Shaping a nanobody against ribosomal protein uS9

The target was uS9, a protein of the small ribosomal subunit. The site combined loop, strand and helical surfaces. Every structure and outcome here came from computation, so "better" and "worse" describe predictions, never measured affinities.

The target sequence: MTQQQYYYGTGRRKTAIARVRVYNTPGGSTVNGRPIDEVFTVGAWLRQAISPLQVTDLADKVTVVAKTHGGGTAGQAGAFAHGLARALVVMDENYRKPLRAAGLMTRDPRMKESKKYGLKRARKAPQYTKR

The starting nanobody, a VHH of 123 residues: QVQLQESGGGLVQAGSSLRLACAATGSILSKYTRGWYRQAPGKQRGMVAIISSNGRTIYADSVKGRFTISRDNAKNTVYLQMNSLKPEDTATYYCHAYRLRFSDGDLDYDSYWGQGTQVTVSS

A model of the two together, with the target as the first chain:
Amino acid sequence: MTQQQYYYGTGRRKTAIARVRVYNTPGGSTVNGRPIDEVFTVGAWLRQAISPLQVTDLADKVTVVAKTHGGGTAGQAGAFAHGLARALVVMDENYRKPLRAAGLMTRDPRMKESKKYGLKRARKAPQYTKR
Amino acid sequence: QVQLQESGGGLVQAGSSLRLACAATGSILSKYTRGWYRQAPGKQRGMVAIISSNGRTIYADSVKGRFTISRDNAKNTVYLQMNSLKPEDTATYYCHAYRLRFSDGDLDYDSYWGQGTQVTVSS
Repeated sequence: MTQQQYYYGTGRRKTAIARVRVYNTPGGSTVNGRPIDEVFTVGAWLRQAISPLQVTDLADKVTVVAKTHGGGTAGQAGAFAHGLARALVVMDENYRKPLRAAGLMTRDPRMKESKKYGLKRARKAPQYTKR
Repeated sequence: QVQLQESGGGLVQAGSSLRLACAATGSILSKYTRGWYRQAPGKQRGMVAIISSNGRTIYADSVKGRFTISRDNAKNTVYLQMNSLKPEDTATYYCHAYRLRFSDGDLDYDSYWGQGTQVTVSS
């Protein structure tokens, strides 16, 4: 077994999938065995991919090893961020709230923050009920 | 400016050992993650081993138990001890130094590579 203790999360964005391992030790990040900066070469992609580390202040405290497939590189950066956020929550549940507030716990982060509180009108009705 | 220089590569017989070294100049890298990557012809560069600033190591499955990464911060140098070499270990080996942090919302990112050293393992 090649197990080194890690926390695991999967992420998705469009057709891209990321399988993310987080090790609680300082280090660099790899994607498909390559350094993350060689995979996400556009600065916006790299910033998106590692934004969960910024939100949690863990960039100098963890190592991330991921495998991605499907979609384009931008989609894979989003999938990576999603899987990383989920792995960080496995590591410490206290990260869920700030990661969710940053939109990193959903596969489509474009959802507006204010709309998630549509409780005043969200159930106009529906009525009914489902659970 | 930070520069990394690999040494210790060469042509060896299967079953032999080699020790690669990666010396850094231009800055002290004690807070960096250091690592070894390799690239065989026709393949993408892949991780072999990394060692964190606090000494914790992560290995690729294909080398675990045979290779050992270590660091000597006083010499600003990282080593890869490669035992029980196999023809499939034939590749160019690159060393890497990496550090990522956020400072007041700004990304502070350093990534440095060496030029590579060839390791060839004949059967």

Numbering runs sequentially along each chain, without an antibody numbering scheme. In the starting model, the binder's CDR2 lay against target T25 and P26, its framework met the target's G33 to E38 stretch, and CDR3 reached target D37 and a largely hydrophobic patch of I50, L53 and A59. Each step changed the binder and was compared with the template, the best design up to that point.

Consider first F102->P with Y109->N, both in CDR3. The pair was predicted to hurt binding. F102 had rested against target I50, L53, Q54 and A59, while Y109 had hydrogen-bonded to target D37. The variant could not be placed reliably on the target. Losing both aromatic rings may have removed too much contact surface, though neither change was tested alone. The starting design remained the template.

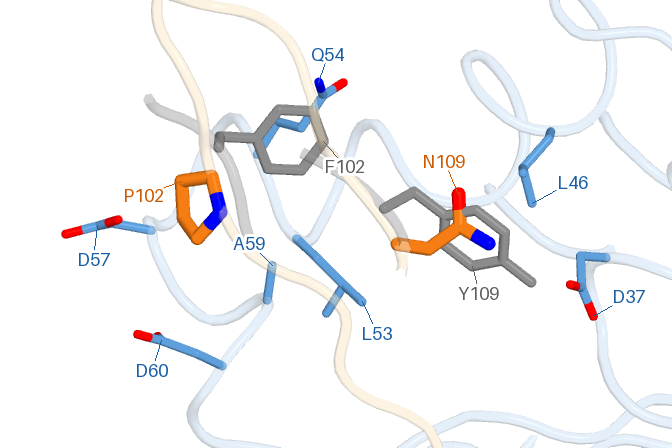
F102->P and Y109->N near target D37, L53, Q54 and A59, with old side chains gray, new ones orange and target residues blue. In every panel, a dashed line is a polar contact in that particular model; the description keeps to bonds found in a majority of the models.

For S53->Y in CDR2, predicted binding moved neither up nor down appreciably. Serine had only grazed target P26, whereas tyrosine lay against it, as aromatic rings often do with proline. The backbone of binder Y59 gained a hydrogen bond to target Q4, but binder S111 lost its bond to target D37. These may have offset each other, and the template stayed.

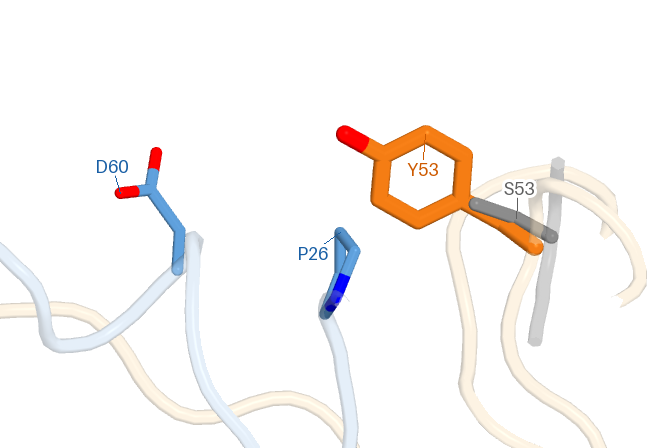
S53->Y beside target P26 and D60.

With H96->W and F102->Y in CDR3, modelled engagement of the target waned. H96 had touched target P35, and F102 the hydrophobic patch. No dependable complex emerged. Tryptophan adds bulk and tyrosine a polar hydroxyl, so either could have disturbed a close fit. Both were discarded.

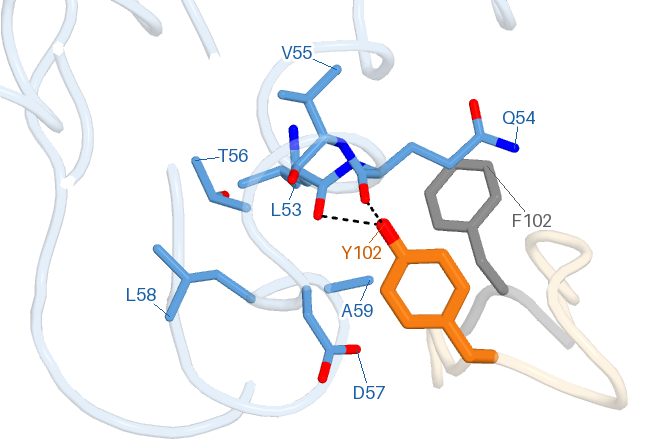
F102->Y near target L53, Q54 and A59.

Under R101->T in CDR3, predicted binding was essentially unaffected. Arginine had merely brushed target A59, and threonine made no lasting contact, suggesting that this side chain mattered little. Binder W113 gained a hydrogen bond to target E38 while binder S111 lost its bond to target D37. The change was not kept.

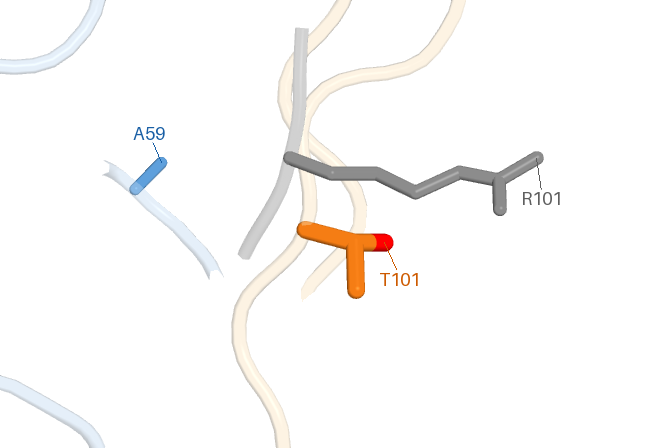
R101->T beside target A59.

Predicted binding under S53->G in CDR2 was impaired. Serine's light touch on target P26 hardly explains why the variant had no trustworthy placement. Since tyrosine had been tolerated, one possibility is that glycine made the loop too flexible. Serine stayed.

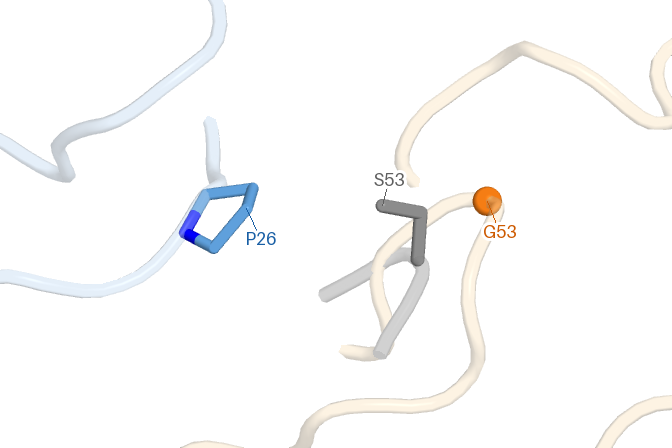
S53->G beside target P26.

Next came N54->F in CDR2 with F102->L in CDR3. They were predicted to hurt binding. N54 had hydrogen-bonded to target T25 and touched P26, and a phenylalanine side chain cannot supply that bond. Leucine also offered the hydrophobic patch less surface than F102. The model found no convincing arrangement, and the pair was dropped without showing which change was responsible.

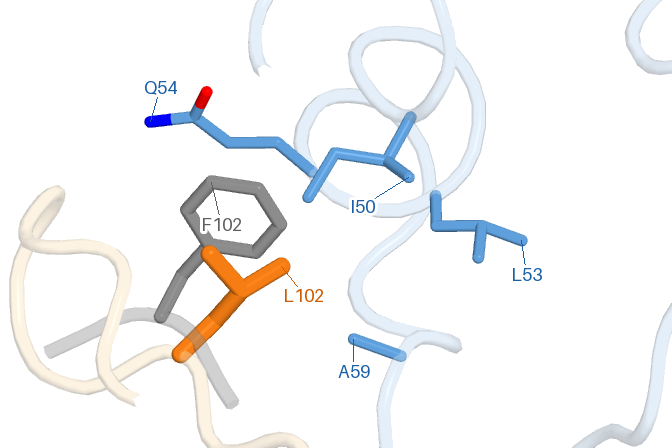
F102->L near target I50, L53, Q54 and A59.

For Y109->R in CDR3, computed binding stayed about level. Arginine still lay against target D37, but tyrosine's hydrogen bond vanished and no salt bridge replaced it. Binder L100 also lost touch with target A59. Opposite charges as neighbors evidently did not guarantee a gain, and the template stood.

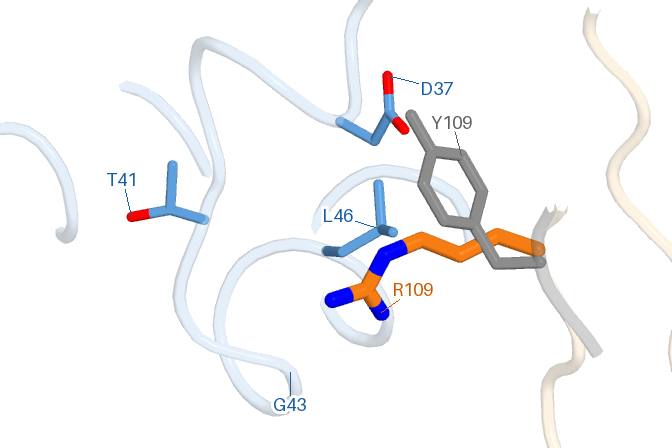
Y109->R near target D37 and L46, with the old binder laid onto the new pose.

Modelled engagement by the L100->D variant, in CDR3, weakened. Leucine had nestled against target I50 and A59, and with aspartate the binder's position became uncertain. A charged carboxylate probably paid too much for giving up water beside these nonpolar residues. It was rejected.

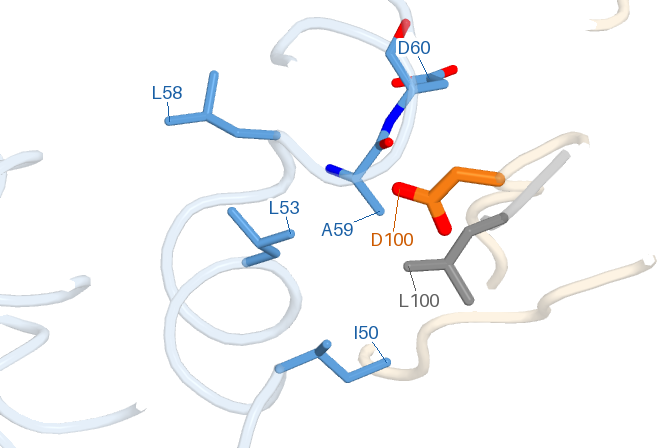
L100->D near target I50, L53, A59 and D60, with the variant laid onto the earlier design's pose.

Under S52->T in CDR2 and L100->F in CDR3, predicted binding was worse. S52 had hydrogen-bonded to target T25 and touched P26, while L100 had met I50 and A59. No reliable complex was obtained. Threonine's extra methyl might have crowded the target loop, or the new ring might have fitted poorly, so this step could not judge phenylalanine alone. Neither was kept.

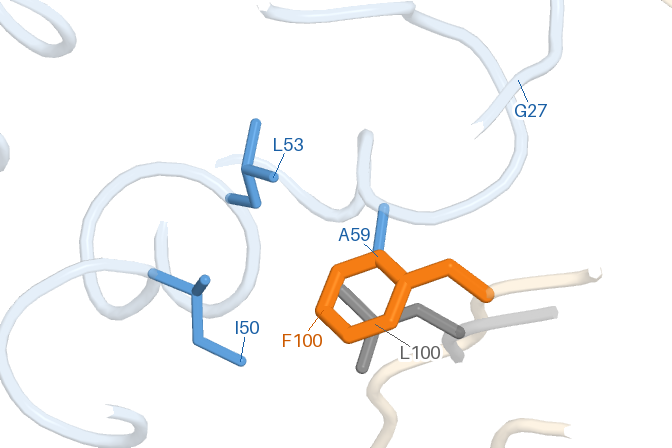
L100->F near target G27, I50, L53 and A59.

Predicted binding under T33->P in CDR1 and D108->R in CDR3 was improved. Threonine had touched target G27, and proline extended that contact to P26. Position 108 had no persistent contact before or after. The backbone of binder G105 gained a hydrogen bond to target R47, while binder H96 left target P35. Proline's rigid ring may have suited the target loop, but an indirect effect of the charge reversal was also possible. Both entered the template.

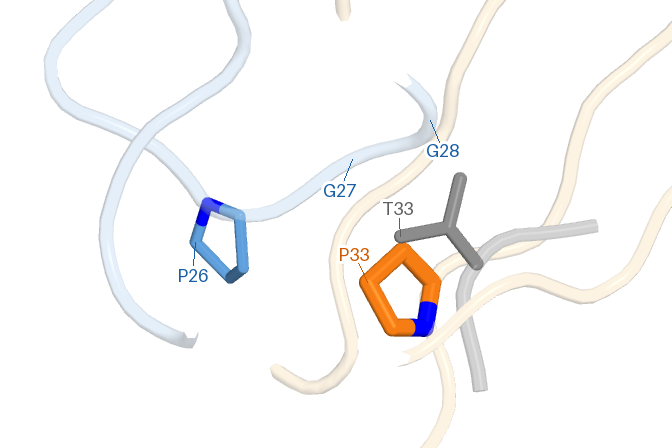
T33->P beside target P26, G27 and G28.

Now take I58->M in CDR2. It was predicted to hurt binding. Isoleucine had spanned target Y23 and T63, whereas methionine reached only Y23, and the bond from binder G105 to target R47 disappeared. A branched, less flexible side chain seemed to fit this strand surface better, and isoleucine stayed.

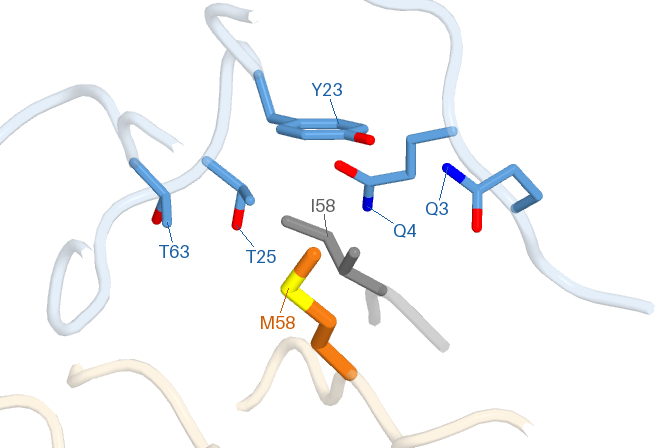
I58->M near target Q4, Y23 and T63.

For L100->Y in CDR3, the direction of predicted binding was upward. In this template leucine touched target I50. Tyrosine instead lay against L53 and A59 and hydrogen-bonded to S29, plausibly because it combines a nonpolar ring with a polar tip. The binder shifted too: its H96 regained target P35, and its Y98 contacted target G27 and bonded to that backbone. Meanwhile binder F102 left target I50 and A59, and binder Y37 left target T30. This variant became the template.

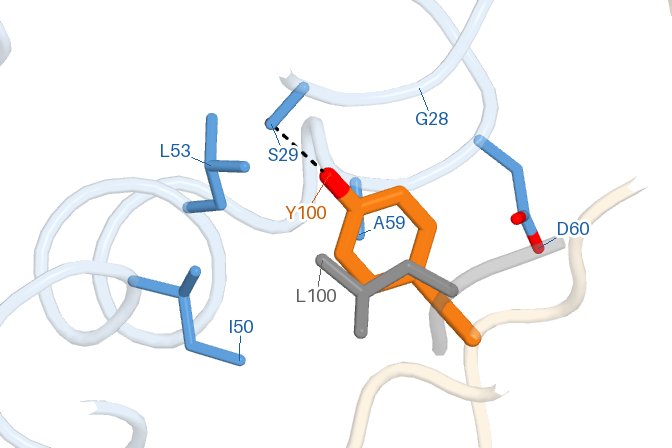
L100->Y near target S29, I50, L53 and A59.

With R56->Y in CDR2 and S111->D in CDR3, modelled engagement waned sharply. R56 had lain along target Q4 and T25, and S111 had hydrogen-bonded to target D37 through both backbone and side chain. The variant had no credible placement. Repulsion between the new aspartate and D37 was a plausible cause, though the ring at 56 may have contributed. The template was retained.

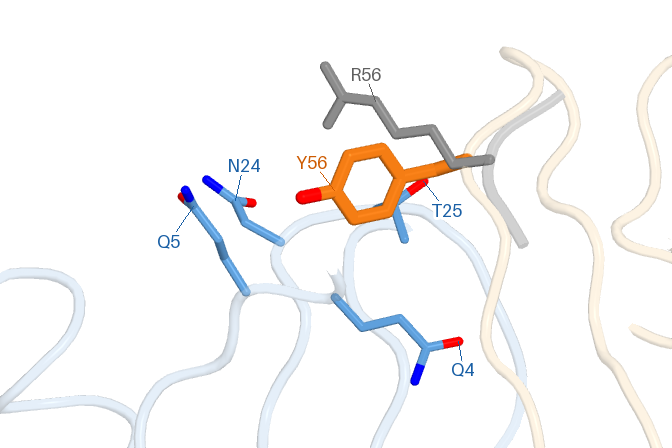
R56->Y near target Q4 and T25.

Under H96->N and Y109->S in CDR3, predicted binding was worse. Asparagine gave up histidine's contact with target P35. Serine hydrogen-bonded to target D37 but lost tyrosine's reach to G28 and I36. Binder R45 lost its salt bridge to target E38, and binder Y98 left target G27. New contacts, including a bond from binder W113 to target E38, apparently did not compensate, and both changes were dropped.

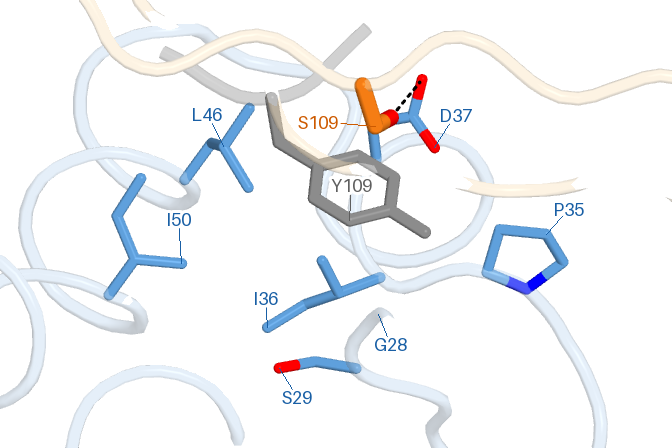
Y109->S near target G28, I36 and D37.

Computed binding under G105->Q and Y109->F in CDR3 was impaired. Glycine's backbone had hydrogen-bonded to target Q54, whereas glutamine made no stable contact. Phenylalanine kept target D37 but lost G28 and I36. Binder D106 also left target R47, and binder L107 lost target L53 and its backbone bond to Q54. The loop may have needed glycine's conformational freedom, although the missing hydroxyl could also have mattered. Neither change was adopted.

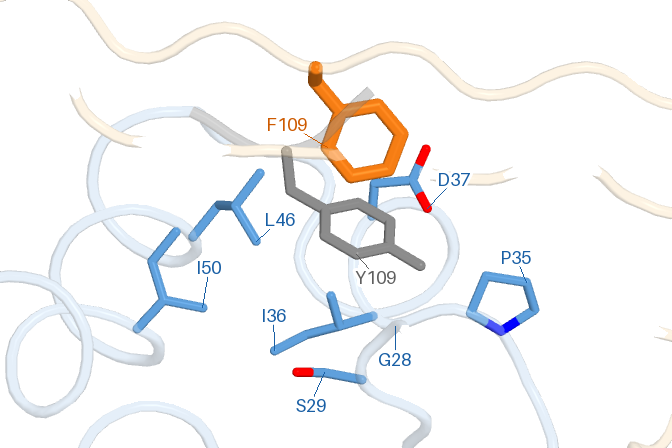
Y109->F near target G28, I36 and D37.

Turn to R56->K in CDR2 with Y98->N in CDR3. They were predicted to help binding greatly. Lysine kept arginine's contacts with target Q4 and T25. Y98 had hydrogen-bonded to the backbone of target G27 and G28, which asparagine only skimmed. Binder S52 now pressed against target T25, and binder S53 gained hydrogen bonds to the backbone of target P26. Lost were binder P33's contact with P26, binder D106's salt bridge to target R47 and binder S111's backbone bond to target D37. Smaller side chains may have let CDR2 settle closer, but neither change could be credited alone. Both joined the template.

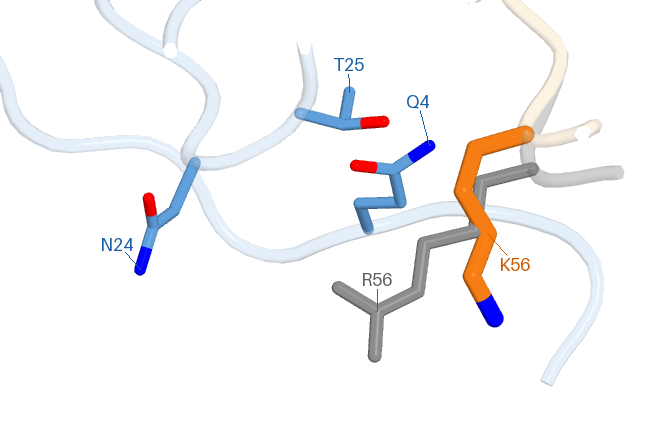
R56->K near target Q4, N24 and T25.

For K56->V in CDR2 with Y100->G in CDR3, predicted binding went steeply downward. Valine lacked lysine's reach along target Q4 and T25. Glycine removed the side chain that had bonded to target S29 and covered I50, L53 and A59. No dependable complex remained, plausibly because both areas lost support together. The template was kept.

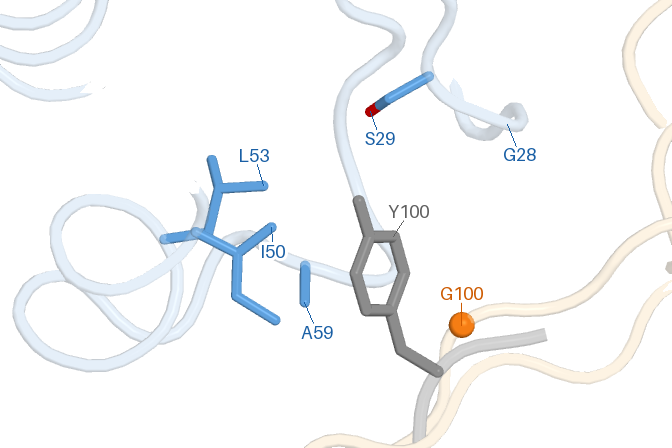
Y100->G near target S29, I50, L53 and A59.

The best design therefore carried T33->P, R56->K, Y98->N, L100->Y and D108->R. It was predicted to bind far better than the start, with a confidently modelled interface.

Its sequence: QVQLQESGGGLVQAGSSLRLACAATGSILSKYPRGWYRQAPGKQRGMVAIISSNGKTIYADSVKGRFTISRDNAKNTVYLQMNSLKPEDTATYYCHANRYRFSDGDLRYDSYWGQGTQVTVSS

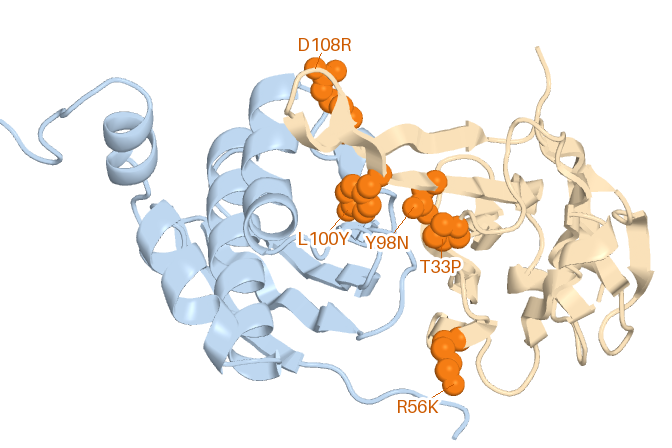
The whole final complex, with the target pale blue, the binder pale orange and side chains that differ from the start as orange spheres.

The predictions favored nonpolar cover for target I50, L53 and A59, supplied by binder Y100 and L107, with the tyrosine hydroxyl reaching target S29. Beside them, binder F102 and the backbones of G105 and L107 held target Q54. At the target's T25 to G27 loop, the favored design used small polar residues at binder positions 52 to 54, proline at 33 and a long, flexible lysine at 56, with branched I58 against target Y23 and T63. Along target P35 to E38, it used the rings of binder Y37, H96, Y109 and W113, a hydrogen-bond donor at 111 and a salt bridge from R45.

The clearest things to avoid, according to the predictions, were aspartate at binder position 100, glycine at 53 and methionine at 58. Replacing F102 or G105, stripping the side chain from 100, or placing an acid opposite target D37 also looked unfavorable, though those were tested only alongside other changes.